Designing a minibinder against a DUF952 protein

Our target was a DUF952 domain-containing protein from Alphaproteobacteria, possibly a single domain of it. Its site was built mostly from helices and loops, with small and hydrophobic residues lying among polar ones.

The target's sequence: MTMIYKICPAQIWQQAETTGFFDGAGIDLADGYIHFSSADQVAETAHLHFAGQDDLVLVEVDAVAINIVWEESRGGQLFPHLFDRLPLSAVVSVWPLGLTTDGTHQLPPHLLTV

The starting binder, 76 residues long: MEVELREEKNRVIISIKRGDIETDVVFYGPNEDGYYAVFWFRKKNGVLIDEQLPEYFDDEEEAKKRFEELLEELLR

Here is the predicted structure of the unmutated complex.
């Protein structure tokens, strides 16, 4: 339960790789905090917000390494939020998030069993 | 049509509400590295349904010009 996930357009992630920090993408910048998903929330996030989009990455982050605040969102579930820049030192893995032929995303194998 | 301005430390957001659709036009920056971002996103009944990917700028006046262009287009 220490891993949290961010789906992000690859071009926005490349900006973070040049600076060493991810400041958020789109709505994160507007809200003033970075929205993440827990392992069991990733598939729904991809479906609701990124359906059909290519050129995405899935970023795996060690929640213990940063100051995550778990907050209730619409629907009553708790979601991990970061009210700071994400230092890339907290990033564990980055995967291309590819589309299948039916338009859903190919999640890493360890997220398929949740 | 309702229009609302929100201004915070690093961002200006103009929300345009038409029925159950809200479009937020955002001018973000500067961040600690000195860059700006300009974009919009759209929600229907609180659910994100569309967005423009952020355009990044290292010049504030270029970002402001782009923000104004987006705002004018979206207010039409």

At the outset, the binder's strands laid I13, Y28, F39 and F41 against the target's stretch from G26 to A30. From a binder loop, N31 and Y35 hydrogen-bonded to target D23, while E32 and D33 formed salt bridges with target R85. Every structure and binding effect here was computed, not measured. Each round made substitutions in the running best binder, and they were carried forward only where I say so.

1. With V26Y/L53Y, predicted engagement with the target faded. Binder V26 had grazed target A30, and binder L53 had rested on target P9. The variant could not be placed reliably on the target, so crowding by either large ring was only a guess.

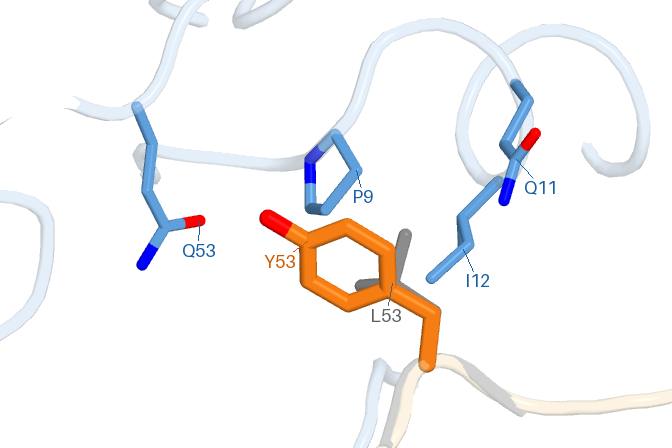
L53Y overlaid on the earlier binding position near target P9, Q11, I12 and Q53, with the old side chain gray, the new one orange and target residues blue. These views use one predicted model apiece and draw its polar contacts as dashes; some don't hold up in repeat predictions, and the text doesn't count them.

2. The N31S variant looked, as modelled, like a worse binder than the running best. The loop asparagine had hydrogen-bonded to target D23, and with serine no convincing complex emerged. Serine can also donate a hydrogen bond, but perhaps it was too short to reach.

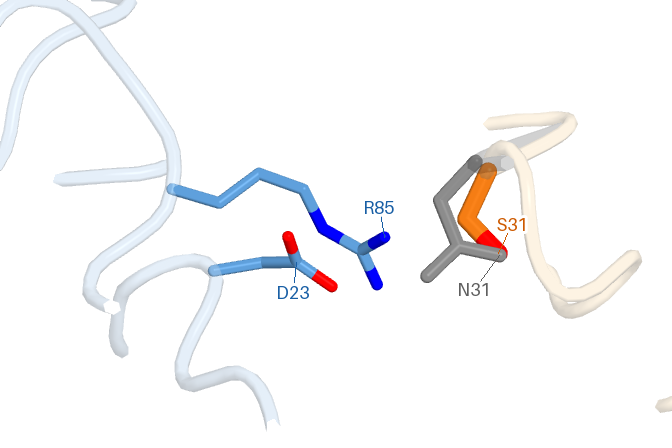
N31S overlaid on the earlier binding position, with target D23 and R85.

3. Y28R/A37S/Y56R probably bound worse, according to the prediction. Binder Y28 had leaned on target L29, which binder A37 brushed, and binder Y56 had skimmed target I12 and G24. The variant's placement was uncertain, and its more polar side chains may have suited that hydrophobic surface poorly.

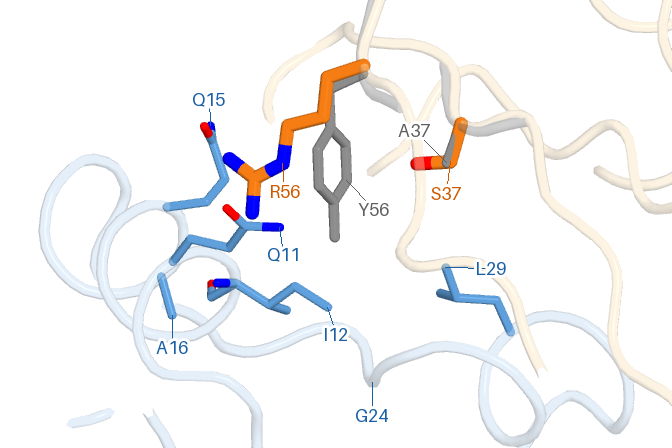
Y56R and A37S overlaid on the earlier binding position, near target I12, Q15, G24 and L29.

4. Applied to the running best, R11L/D33A/V47M was predicted to favor binding, and it was carried forward. On a binder strand, R11 had hydrogen-bonded to the backbone of target A30 and D31, whereas leucine only grazed target L29 and A30. Binder loop position 33 left target T19 and R85 to rest on target Q15, and position 47 made no lasting contact as either residue.

The whole binder shifted: its E32 settled on target T19, its Y35 on target Q15, and its F39 moved from target L29 to I27, while its N31 let go of target D23. The new seating may have outweighed the lost polar bonds, but no single substitution could take the credit.

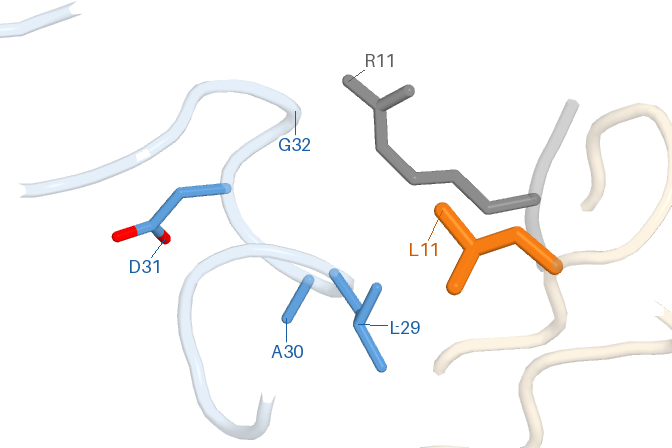
R11L beside target L29, A30, D31 and G32.

5. With Y28K/E32A/Y35R, computed engagement fell sharply, leaving no dependable placement. The substitutions removed the rings lying on target L29 and Q15, along with the acid paired with target R85. Either the lost packing or the more positive charge near that arginine could have been responsible.

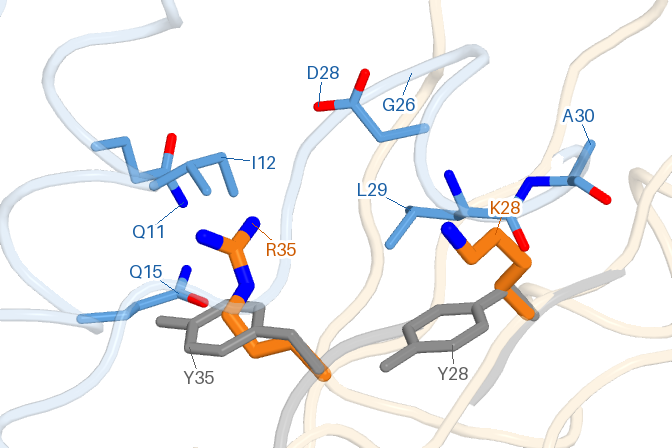
Y28K and Y35R overlaid on the earlier binding position, near target I12, Q15, G26 and L29.

6. V25L/F41Y looked like a better binder in the prediction and became the running best. Binder position 25 stayed off the interface, and the ring at strand position 41 still covered target I27 and A30. Elsewhere, binder N31 regained its hydrogen bond to target D23, and binder Y35 gained one to the backbone of target G24. The benefit may therefore have been indirect, from either substitution.

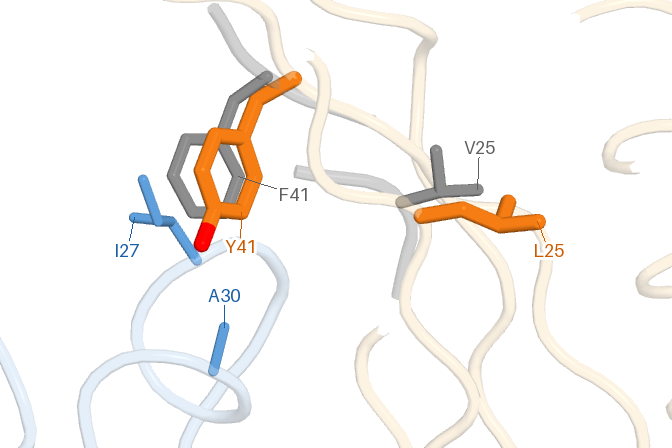
F41Y and V25L, with target I27 and A30.

7. The Y41V variant was expected to bind far worse. Valine still touched target I27 but no longer reached A30. Binder N31 also lost target D23, and binder Y35 lost target I12 and G24. I infer that a broad ring at 41 helped seat the binder well beyond its own neighborhood.

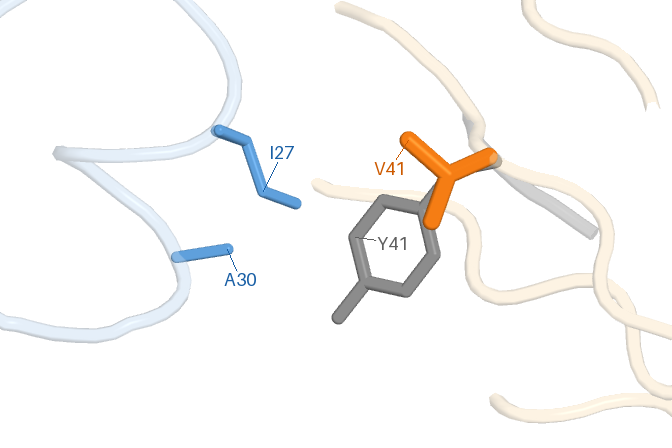
Y41V beside target I27 and A30.

8. Applied to the running best, E32M/Y56L strongly disfavored predicted binding, and no reliable complex emerged. Methionine could not replace binder E32's salt bridge to target R85. Binder Y56 had by then been lying on target I12 and hydrogen-bonding to the backbone of target G26, a bond that leucine's side chain cannot make.

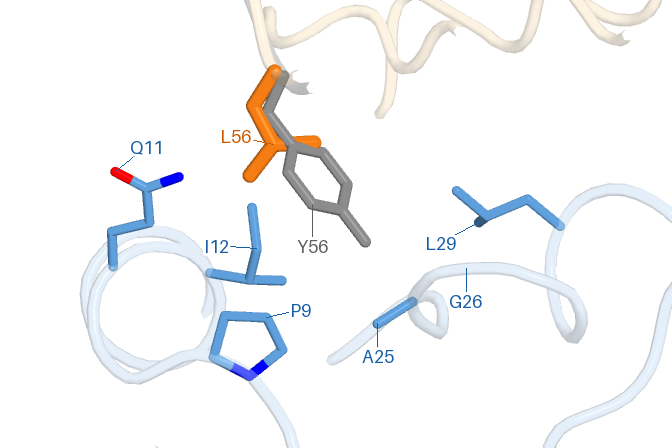
Y56L overlaid on the earlier binding position, near target P9, I12, A25 and G26.

9. With D58S, modelled engagement remained about steady, and the running best stood. Neither residue made lasting contact from this binder loop. A contact between binder M47 and target R74, present by then, disappeared at no apparent cost.

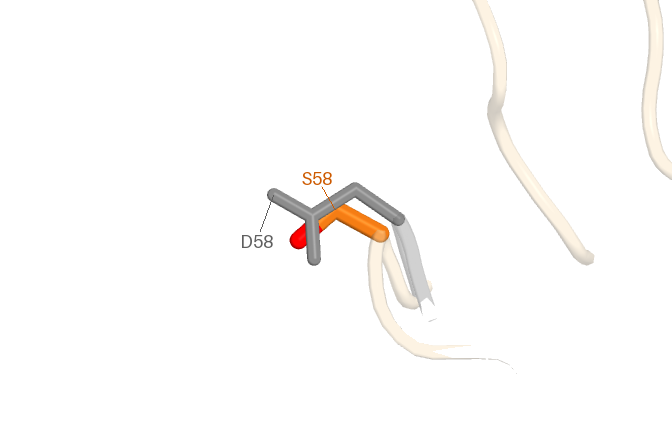
D58S, with no target residue near enough to draw.

10. A33Q/Y35L/A37L looked like a far worse binder in the prediction, with no trustworthy placement. Binder Y35 had covered target I12 and Q15 while bonding to the G24 backbone, a double role unavailable to leucine. The binder's alanines had sat by target Q15 and L29, where larger side chains may have lacked room.

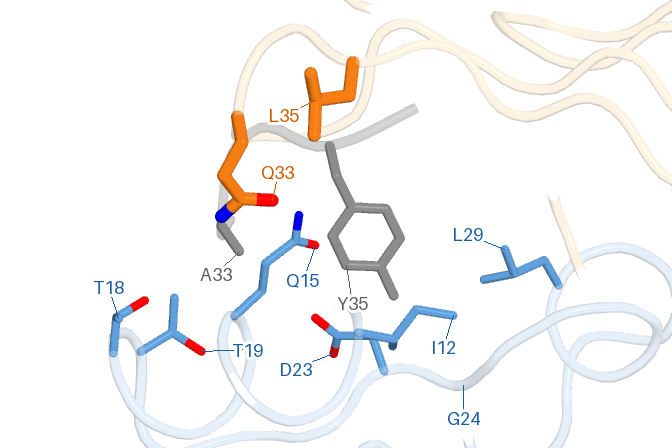
Y35L and A33Q near target I12, Q15, T19 and G24.

11. L11M/I13F/L53Q bound far worse, by the computed estimate. Binder positions 11 and 13 kept their contacts around target A30, and the new glutamine hydrogen-bonded to the target's own Q53. Binder F39 gained target L29, and binder E51 bonded to target H49. But binder V26 came off target A30, and the binder loop's hydrogen bonds to target D23 and G24 vanished, losses that apparently mattered more.

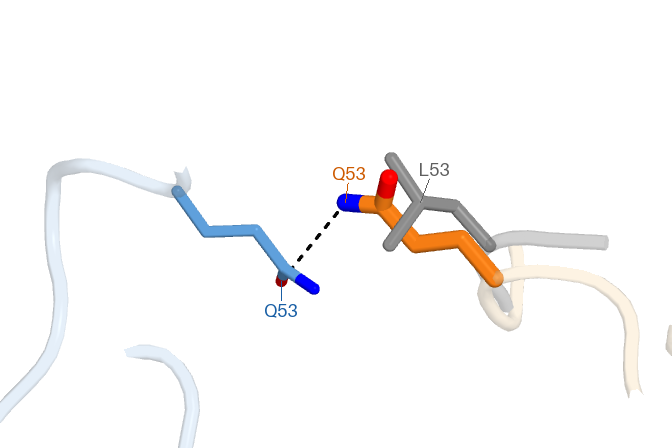
Binder L53Q beside target Q53.

12. Applied to the running best, T23I/F39R/L53R was predicted to disfavor binding heavily, and its placement was unresolved. Binder T23 had made no lasting contact, L53 had lain against target Q53, and F39 had covered target G26, I27 and A30. Burying a charge on that nonpolar patch was a plausible culprit, though not tested alone.

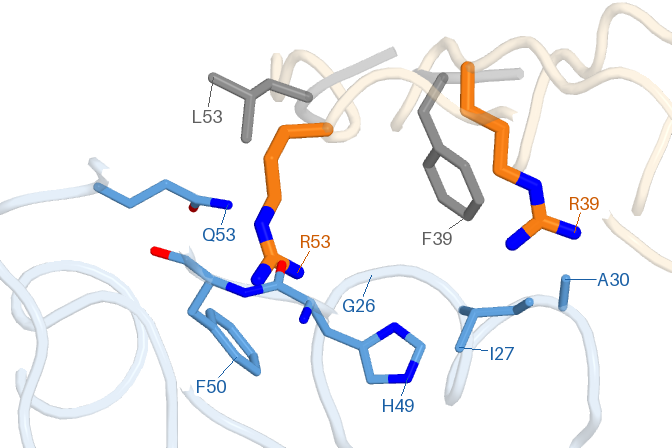
F39R and L53R overlaid on the earlier binding position, near target G26, I27, A30, H49 and Q53.

13. With L53K, predicted engagement intensified, giving a new running best. Lysine lay against target Q53 as leucine had, while binder E51 gained a hydrogen bond to target H49 and binder M47 left target R74. Perhaps a flexible chain with a charged tip suited this polar edge while preserving the packing.

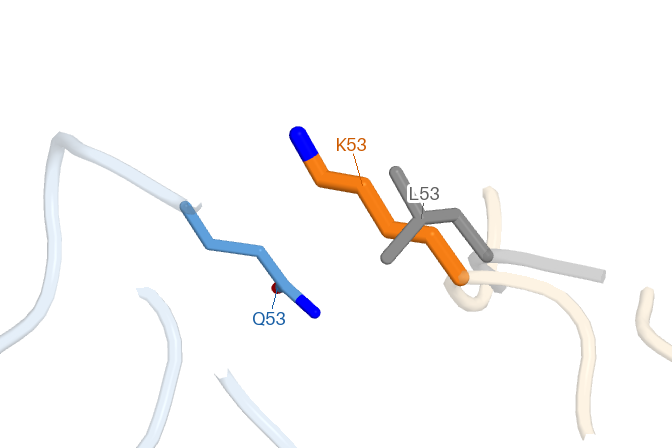
Binder L53K beside target Q53.

14. The N31T variant looked, as modelled, like a much worse binder. Threonine lost the hydrogen bond to target D23; neighboring binder E32 lost target T19 and R85, and binder Y41 slipped off target A30. Together with the earlier serine, this suggested that a short hydroxyl side chain could not match asparagine's reach and geometry.

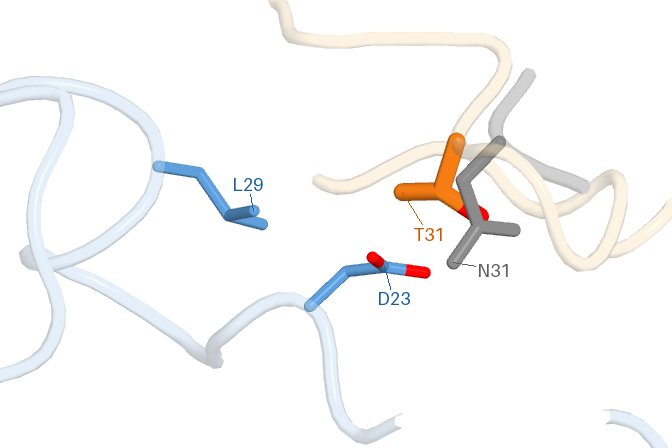
N31T with target D23 and L29.

15. E32Q was predicted to bind the target far worse. Glutamine still rested on target T19, but the salt bridge to target R85 became a plain hydrogen bond. Because the side chains are nearly the same shape and no other contact changed, the negative charge itself seemed to matter.

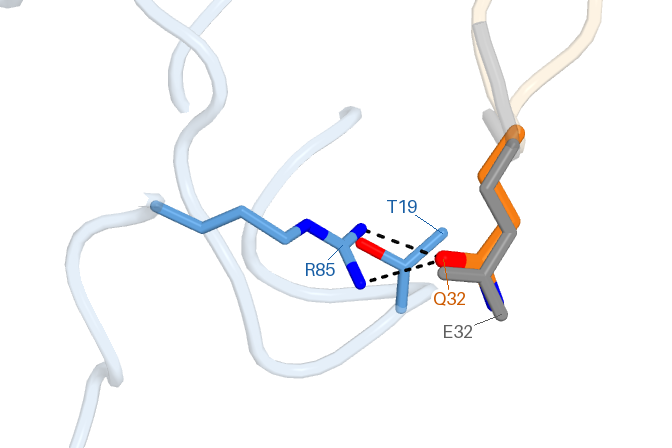
E32Q beside target T19 and R85.

16. Applied to the running best, V26L/F39T greatly disfavored computed binding, with no convincing complex. Binder V26 had rested on target A30, and F39 had spanned target G26, I27 and A30. Threonine was probably too small and polar to cover that surface, although leucine might also have crowded it.

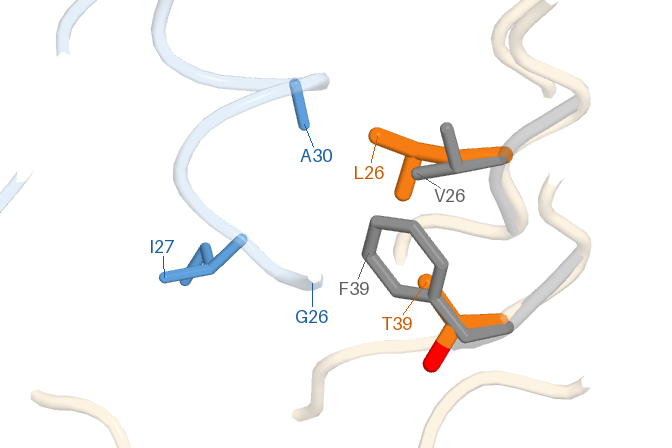
F39T and V26L overlaid on the earlier binding position, with target G26, I27 and A30.

17. With E8K/D24H/K53I, modelled engagement dropped steeply. Binder positions 8 and 24 stayed off the interface, and isoleucine lost lysine's contact with target Q53. The binder shifted, parting its V26 from target A30, its N31 from target D23 and its Y35 from target I12. The altered strand charges could have contributed alongside the branched isoleucine.

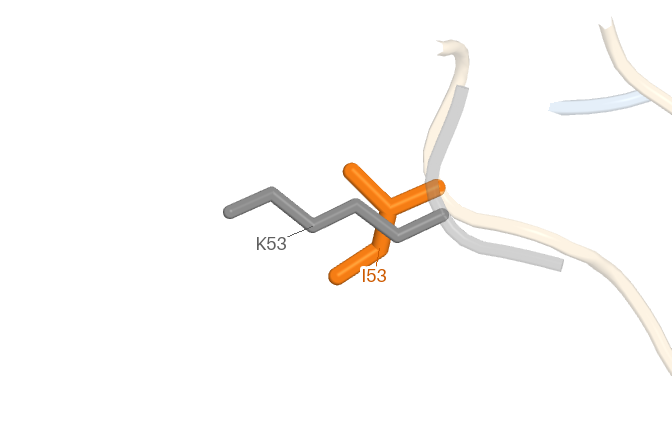
K53I, with the old binder overlaid on the new binding position and no target residue near enough to draw.

18. Y28D/A37P looked like a far poorer binder in the prediction and could not be placed with confidence. Aspartate put a charge where binder Y28 had covered target L29. Proline at binder position 37, near that same leucine, may have disrupted its strand, since it lacks a backbone amide hydrogen.

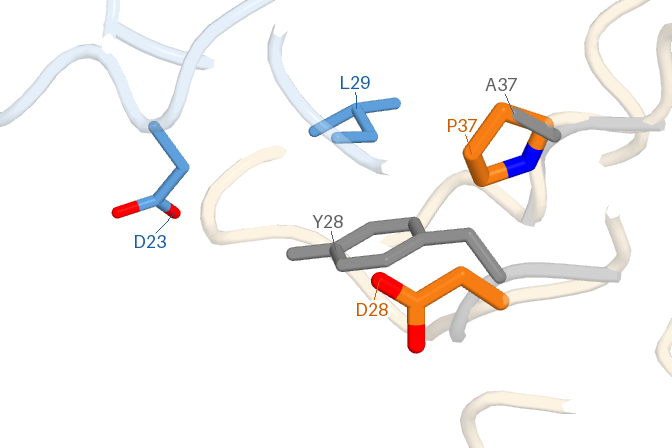
Y28D and A37P overlaid on the earlier binding position, with target D23 and L29.

19. I13A/K53V was expected to bind much worse. Alanine gave up binder I13's light touch on target A30, while valine kept contact with target Q53. Binder F39 gained target L29, but binder N31 lost its bond to target D23. That loss may have mattered, though these modest changes hardly explained so large a drop.

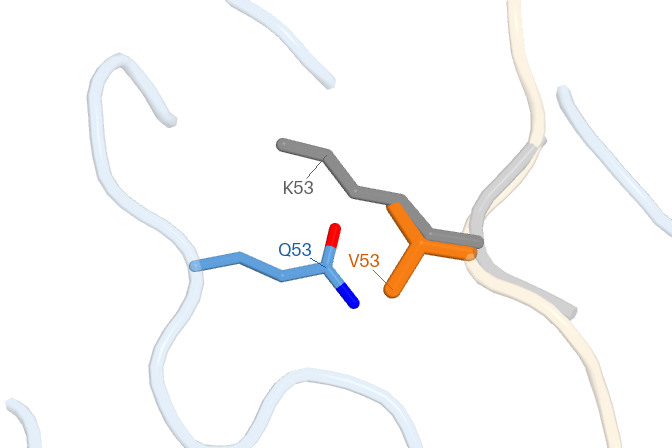
Binder K53V beside target Q53.

The best design overall came from round 13 and carried R11L/V25L/D33A/F41Y/V47M/L53K. It was predicted to bind far better than the start, through a confidently modelled interface.

Its sequence: MEVELREEKNLVIISIKRGDIETDLVFYGPNEAGYYAVFWYRKKNGMLIDEQKPEYFDDEEEAKKRFEELLEELLR

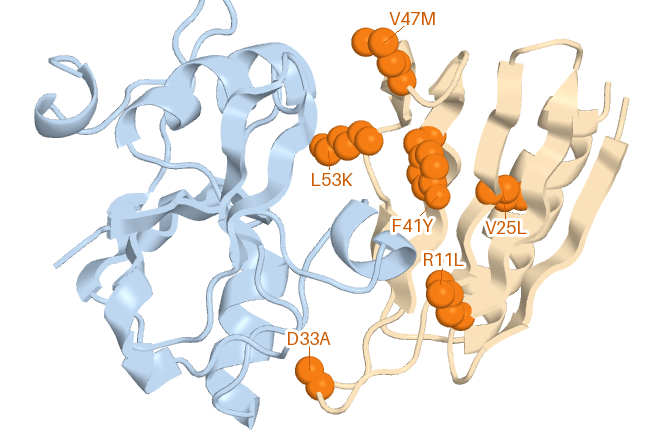
The whole final complex, with the target pale blue, the binder pale orange and side chains that differ from the start as orange spheres.

So what did this target want? The predictions favored broad hydrophobic cover for target G26, I27, L29 and A30, supplied by binder V26 and the rings of Y28, F39 and Y41. They favored binder tyrosines at 35 and 56, which could both lie on target I12 and hydrogen-bond to the target's backbone. Among these rings, only position 41 was changed alone, so the case for the others was less direct.

The clearest polar preferences were asparagine at binder 31 for target D23, negatively charged glutamate at binder 32 for target R85, and lysine over leucine at binder 53, beside target Q53. The best design also had small alanines at binder 33 and 37. The predictions argued against shrinking the rings or replacing them with charges, against neutralizing binder E32, and against putting serine or threonine in place of binder N31.